# Tuning a minibinder against a Bacillota regulatory protein

The starting design is an 87-residue minibinder that lays its third strand alongside a strand of its target, the putative regulatory protein GX164_00260 from Bacillota.

Target: MKFINIGYNNMVAAERIVAVVGYDSAPAKRLAQDAKDDGRAIDATCGRRTRSVIITDSDHVILSAVSPESISARATGVSPDTADGDESSSPSQEKRE

Starting design: SFTKEIREGNKYLRIVMAVDKNNDTVFIGFFMIGLTEKEILETVSIVYEQLTLRVKVPVRVYADFRKREIIVEIDGARFPFLFPLPN

Computed backbone of the complex, before any changes:
Amino acid sequence: MKFINIGYNNMVAAERIVAVVGYDSAPAKRLAQDAKDDGRAIDATCGRRTRSVIITDSDHVILSAVSPESISARATGVSPDTADGDESSSPSQEKRE
Amino acid sequence: SFTKEIREGNKYLRIVMAVDKNNDTVFIGFFMIGLTEKEILETVSIVYEQLTLRVKVPVRVYADFRKREIIVEIDGARFPFLFPLPN
């Protein structure tokens, strides 16, 4: 069992993450709001700007101030970040295409 | 899931451990405001108790008041949880 830090005082089990999406999209905001209405939302932003919506296979939705790229890299890049990795940079914006 | 919440004046503690249908822990989070040193130590005891009920690997939980951290160690992995300055 491996826990990753998703902001300050908040940890999630990496293997339980189903999806990590950016908070900027209308579907992500709706998903977060639905989770809040249902009591399934966990606010892990510590008052900072929400950047990620994390969906788990336990029916939880977690709001994080860490970028979706960073969360995804930690959750899936179990080996390369410590061995060699400088590929932990964001896959979408840094290279412009 | 386990949630412990204490609200008293300017003090606030919320511990969340979200679990799946098999009682396996999926999420651990702390919101700690205005706690005294004694309350931090009580939080340590609560977290330790709840983790040992749910994980089968070595667990250590302790406070470092110089760094203002509660340290949770699970199977040798260290997870620091900061708290505001105690009074």

Every structure and binding outcome here comes from computation rather than measurement.

Binder residues V26, I28 and F30 form backbone hydrogen bonds with target residues A13, M11 and N9, respectively. Around this pairing, several binder side chains gather on the target's F3 and M11, and the binder's D20 forms a salt bridge with target R16. Each round mutates the parent sequence, meaning the best design so far.

## Round 1: T25L

The binder's T25 sits in a loop against target F3. Does T25L reduce predicted binding?

No, it increases it greatly. L25 meets the same ring, and its larger, nonpolar side chain probably covers it better. The mutation enters the parent sequence.

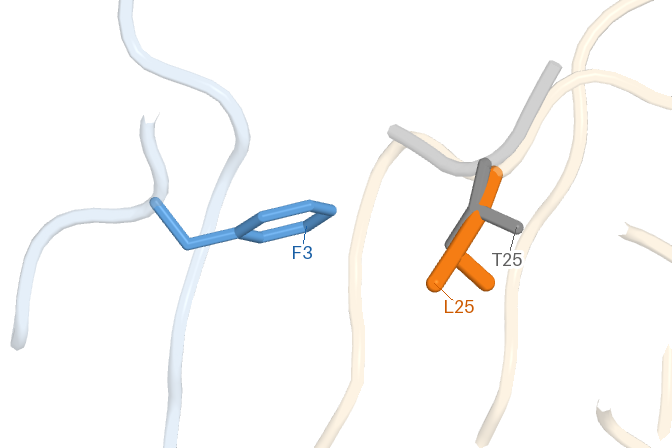
T25L beside target F3, with the old side chain gray, the new one orange and the target residue blue. These views use one predicted model apiece and draw its polar contacts as dashes; some don't hold up in repeat predictions, and the text doesn't count them.

## Round 2: L25I

The binder's L25 now rests on target F3. Is modelled binding diminished in the L25I variant?

Yes, it is diminished, so leucine stays. I25 still reaches F3, and binder F27 adds a contact with target V12. Isoleucine and threonine both branch next to the backbone, a shape that may suit this loop less well.

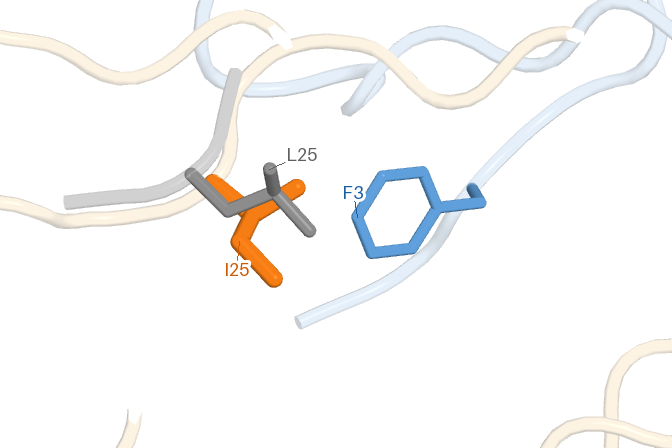
L25I beside target F3.

## Round 3: V19L

V19, in the binder's second strand, only grazes target H60. For predicted binding, is V19L an improvement or a regression?

Neither; it performs on par and is not kept. Leucine is just as marginal a neighbor of H60.

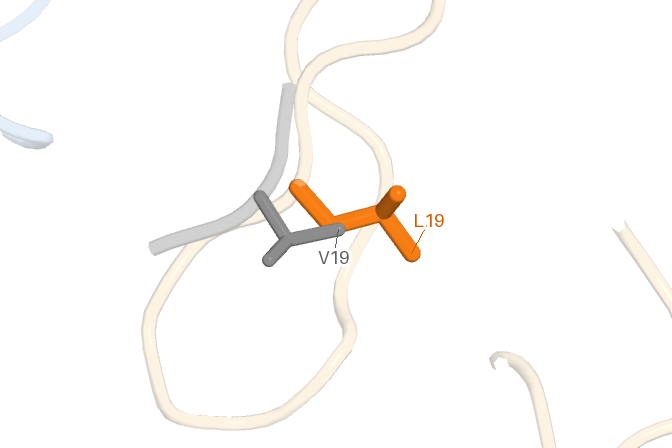
V19L, with no target residue close enough to draw.

## Round 4: F31Q

F31, in the binder's third strand, lies against target C46. If we introduce F31Q, should we expect the binder to improve?

Yes, improvement is expected, and the mutation is kept. Q31 retains the C46 contact and hydrogen-bonds to target N10 and the backbone of target Y8. The binder's F30 backbone also gains a bond to target N9. An amide plausibly suits these polar groups better than a ring does.

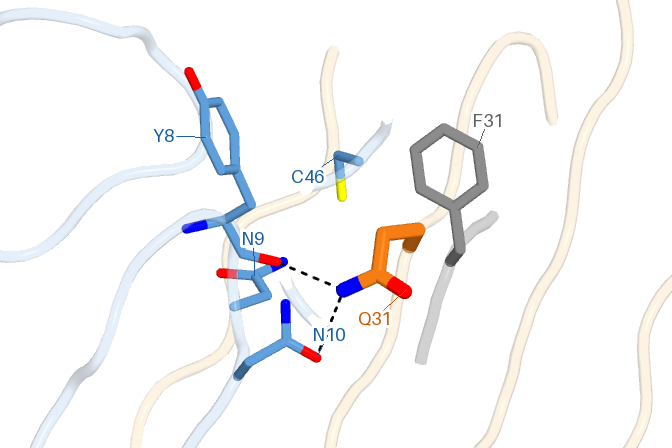
F31Q among target Y8, N9, N10 and C46.

## Round 5: F27W

The binder's F27, on the same strand, nestles among target N10, M11, I42, A44 and I62. True or false: F27W would cost the binder some predicted binding.

True, and the loss is large, so F27 stays. The variant cannot be placed reliably on the target, leaving its contacts unknown. Tryptophan may be too bulky for this pocket.

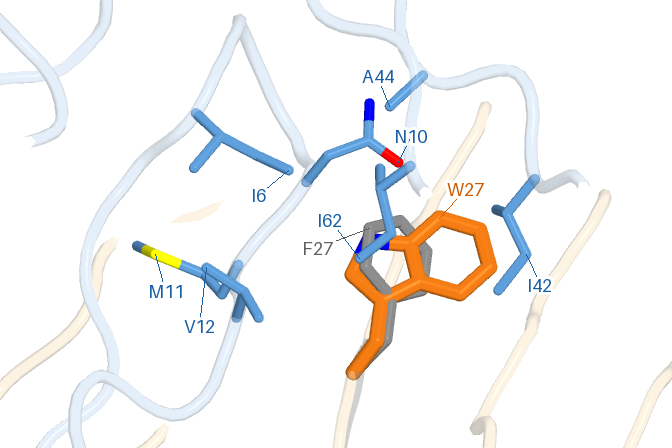
F27W with target I6, N10, M11, V12, I42, A44 and I62.

## Round 6: V19F

The binder's V19 still lies at the fringe of target H60. Does V19F reduce computed binding?

No, it increases it, and F19 joins the parent sequence. The ring hardly reaches H60, and the hydrogen bonds gained in round 4 drop out of the model, so the contacts do not explain the gain.

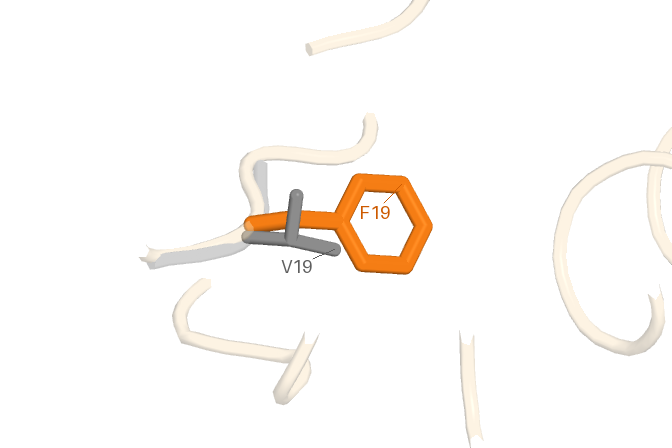
V19F, with no target residue within drawing range.

## Round 7: D20F

The binder's loop residue D20 forms a salt bridge with R16, in a target helix. Is predicted binding diminished in the D20F variant?

Yes, and D20 is retained. F20 touches target R16, D57 and S58, while binder D24 takes up a salt bridge with R16 and binder S1 hydrogen-bonds to target H60. These additions apparently cannot replace a well-placed negative charge.

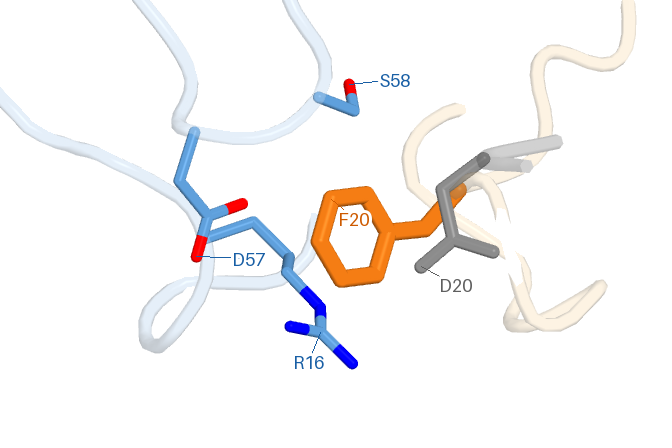
D20F near target R16, D57 and S58.

## Round 8: F30R

The binder's F30 pairs its backbone with target N9. In modelled binding, is F30R an improvement or a regression over the parent sequence?

A large regression, and it is discarded. R30 loses that bond and only brushes target Y8, N9 and N10, although binder I28 gains contact with target M11 and binder Q31 bonds to N10 again. A long, charged side chain may unsettle the strand pairing.

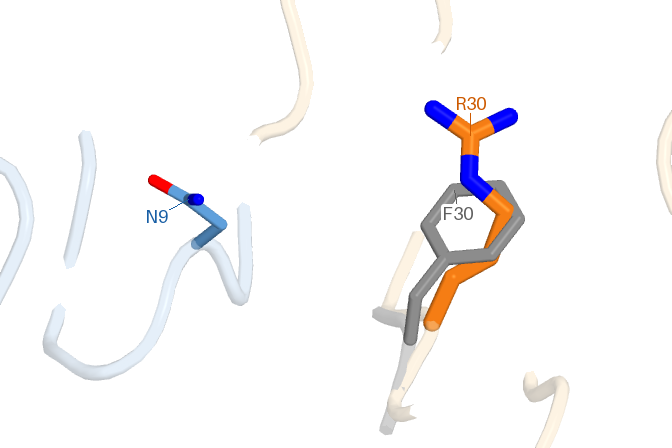
F30R beside target N9.

## Round 9: V16I/M32Y

The binder's V16, in strand two, lightly touches target I42, and its M32, in strand three, skims target N9. Should we expect V16I/M32Y to improve the binder?

No, expect a decline; neither mutation is kept. I16 settles against I42, Y32 remains peripheral, and the round 4 hydrogen bonds return. These contacts do not account for the loss, and neither mutation can be singled out.

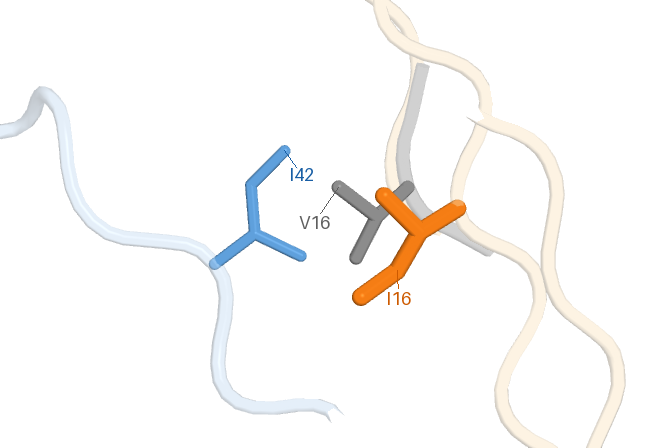
V16I beside target I42.

## Round 10: I74Y

I74, in the binder's fifth strand, touches target F3 in the starting design but has no steady contact in the parent sequence. True or false: I74Y would cost some predicted binding.

False; it is retained at about the same level. Y74 reaches F3 and binder S1 bonds to target H60, but these contacts seem to add little. I74 stays.

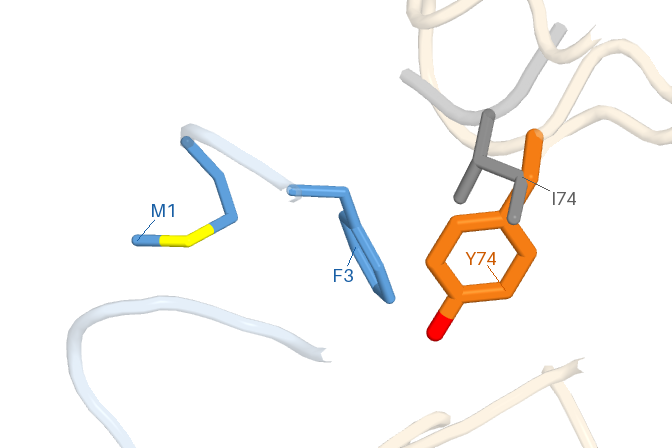
I74Y near target M1 and F3.

## Round 11: A77L

A77, in the binder's sixth strand, has no consistent target partner. Does A77L reduce computed binding?

No, it holds steady. Leucine just brushes target M1, probably burying too little surface to matter, and is not adopted.

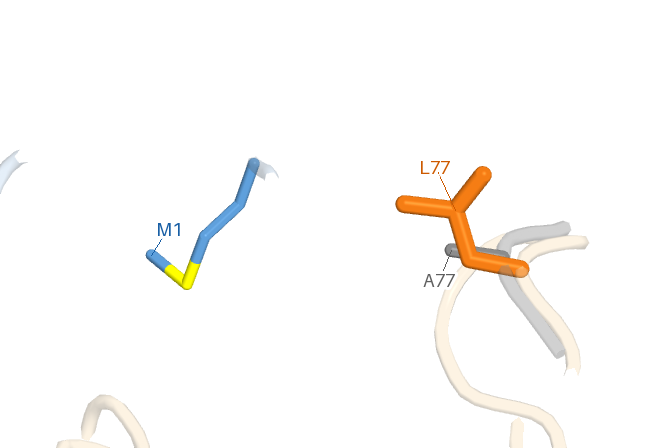
A77L near target M1.

## Round 12: F19S/D24E

The binder's F19 grazes target H60, and its loop residue D24 grazes target R16. Is predicted binding diminished in the F19S/D24E variant?

No, it is about the same, and the parent sequence stands. Both new residues make equally faint contacts, and the round 4 hydrogen bonds reappear. A ring at position 19 thus seems dispensable, at least alongside E24.

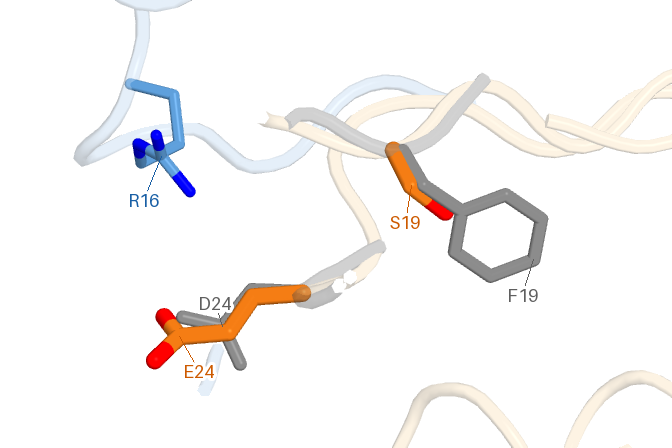
F19S/D24E with target R16.

## Round 13: F30L/F79I

The binder's F30 bonds to the backbone of target N9, while its F79, in strand six, covers target F3 and M11. For predicted binding, is F30L/F79I an improvement or a regression?

A large improvement, and both mutations carry forward. L30 keeps the pairing and adds another bond from its backbone to N9, I79 still meets F3 and M11, and binder Q31 regains its bonds to target Y8 and N10. Smaller hydrophobic side chains may let the strands settle together, though the credit cannot be divided between them.

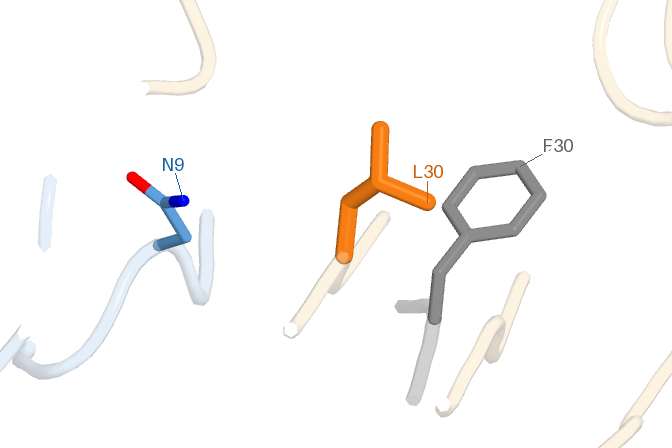
F30L beside target N9.

## Round 14: I33Y/I79V

The binder's I33, in strand three, leans on target loop residues S90 and P91, and its I79 on target F3 and M11. If we introduce I33Y/I79V, should we expect improvement?

No, expect no meaningful change; the pair is set aside. Y33 has no lasting target contact, V79 keeps both partners, and binder Q31 adds a bond to the backbone of target N9. The S90 and P91 contacts may contribute little.

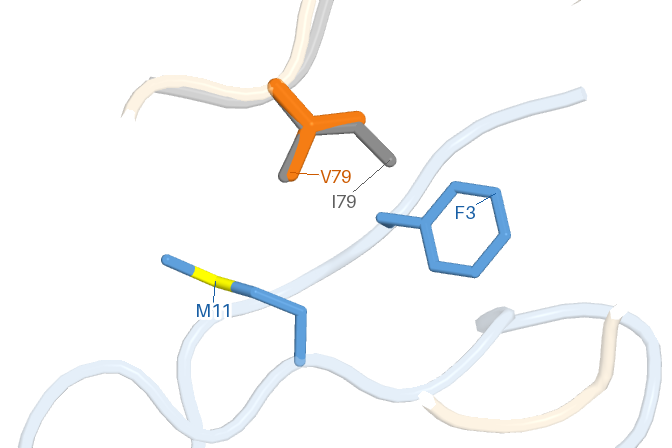
I79V beside target F3 and M11.

## Round 15: V26F/I33L

The binder's V26 pairs with target A13 and touches target R16, T56 and S58, while its I33 meets target S90 and P91. True or false: V26F/I33L would cost some modelled binding.

False; it stays level, and the parent sequence is unchanged. F26 keeps valine's contacts and extends to target I42 and H60, but binder A18 loses H60 and L33 has no steady partner. Gains and losses may cancel.

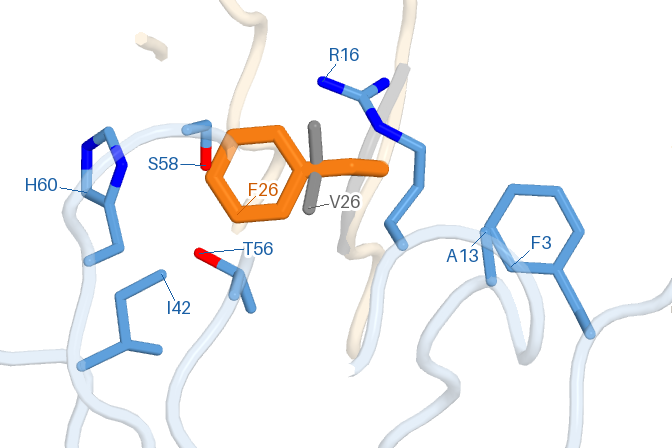
V26F among target F3, A13, R16, I42, T56, S58 and H60.

## Round 16: L30I

The binder's L30 holds target N9 through backbone hydrogen bonds. Does L30I reduce predicted binding?

No, it holds without improving, so L30 stays. I30 makes the same bonds, suggesting that either aliphatic shape supports the pairing.

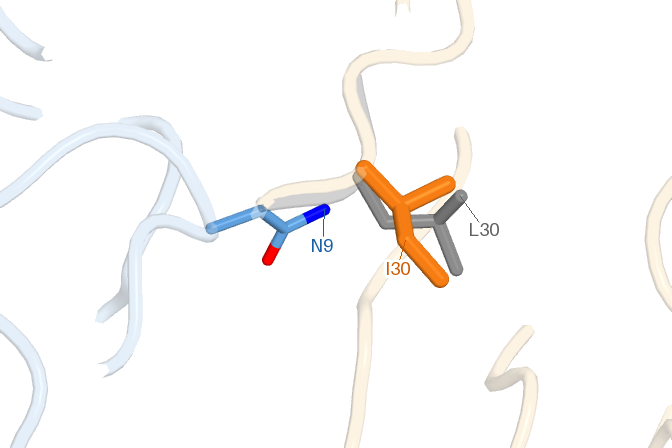
L30I beside target N9.

## The best design

The best design is the round 13 variant, T25L/F31Q/V19F/F30L/F79I. It is predicted to bind far better than the start, and its interface is modelled with confidence.

Its sequence: SFTKEIREGNKYLRIVMAFDKNNDLVFIGLQMIGLTEKEILETVSIVYEQLTLRVKVPVRVYADFRKREIIVEIDGARIPFLFPLPN

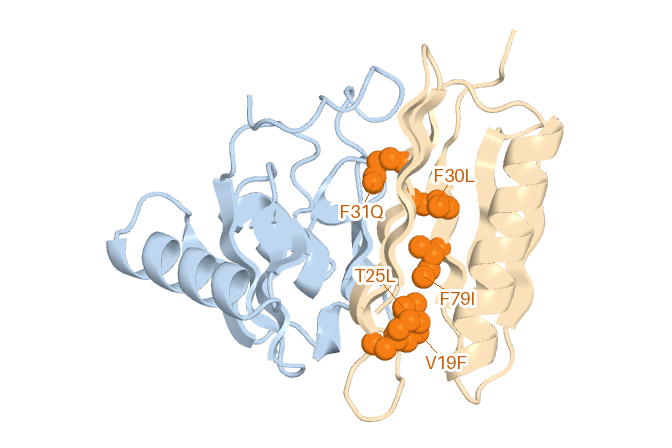
The whole final complex, with the target pale blue, the binder pale orange and side chains that differ from the start as orange spheres.

## What this target wants from a binder

The predictions favor a strand that pairs with target A13, M11 and N9 through binder positions 26, 28 and 30. Along it, they favor phenylalanine at 27 for the pocket lined by target I42, A44 and I62, and glutamine at 31 beside target N10. Leucine or isoleucine at 30 does well together with isoleucine at 79, which covers target F3 and M11. In the nearby binder loop, they favor leucine at 25 against target F3 and aspartate at 20 opposite target R16.

They disfavor tryptophan at binder position 27 and arginine at 30 most strongly, followed by phenylalanine at 20, threonine or isoleucine at 25, and the V16I/M32Y pair. F19 helps for no evident structural reason, while the larger side chains tried at 74 and 77 bring no predicted gain.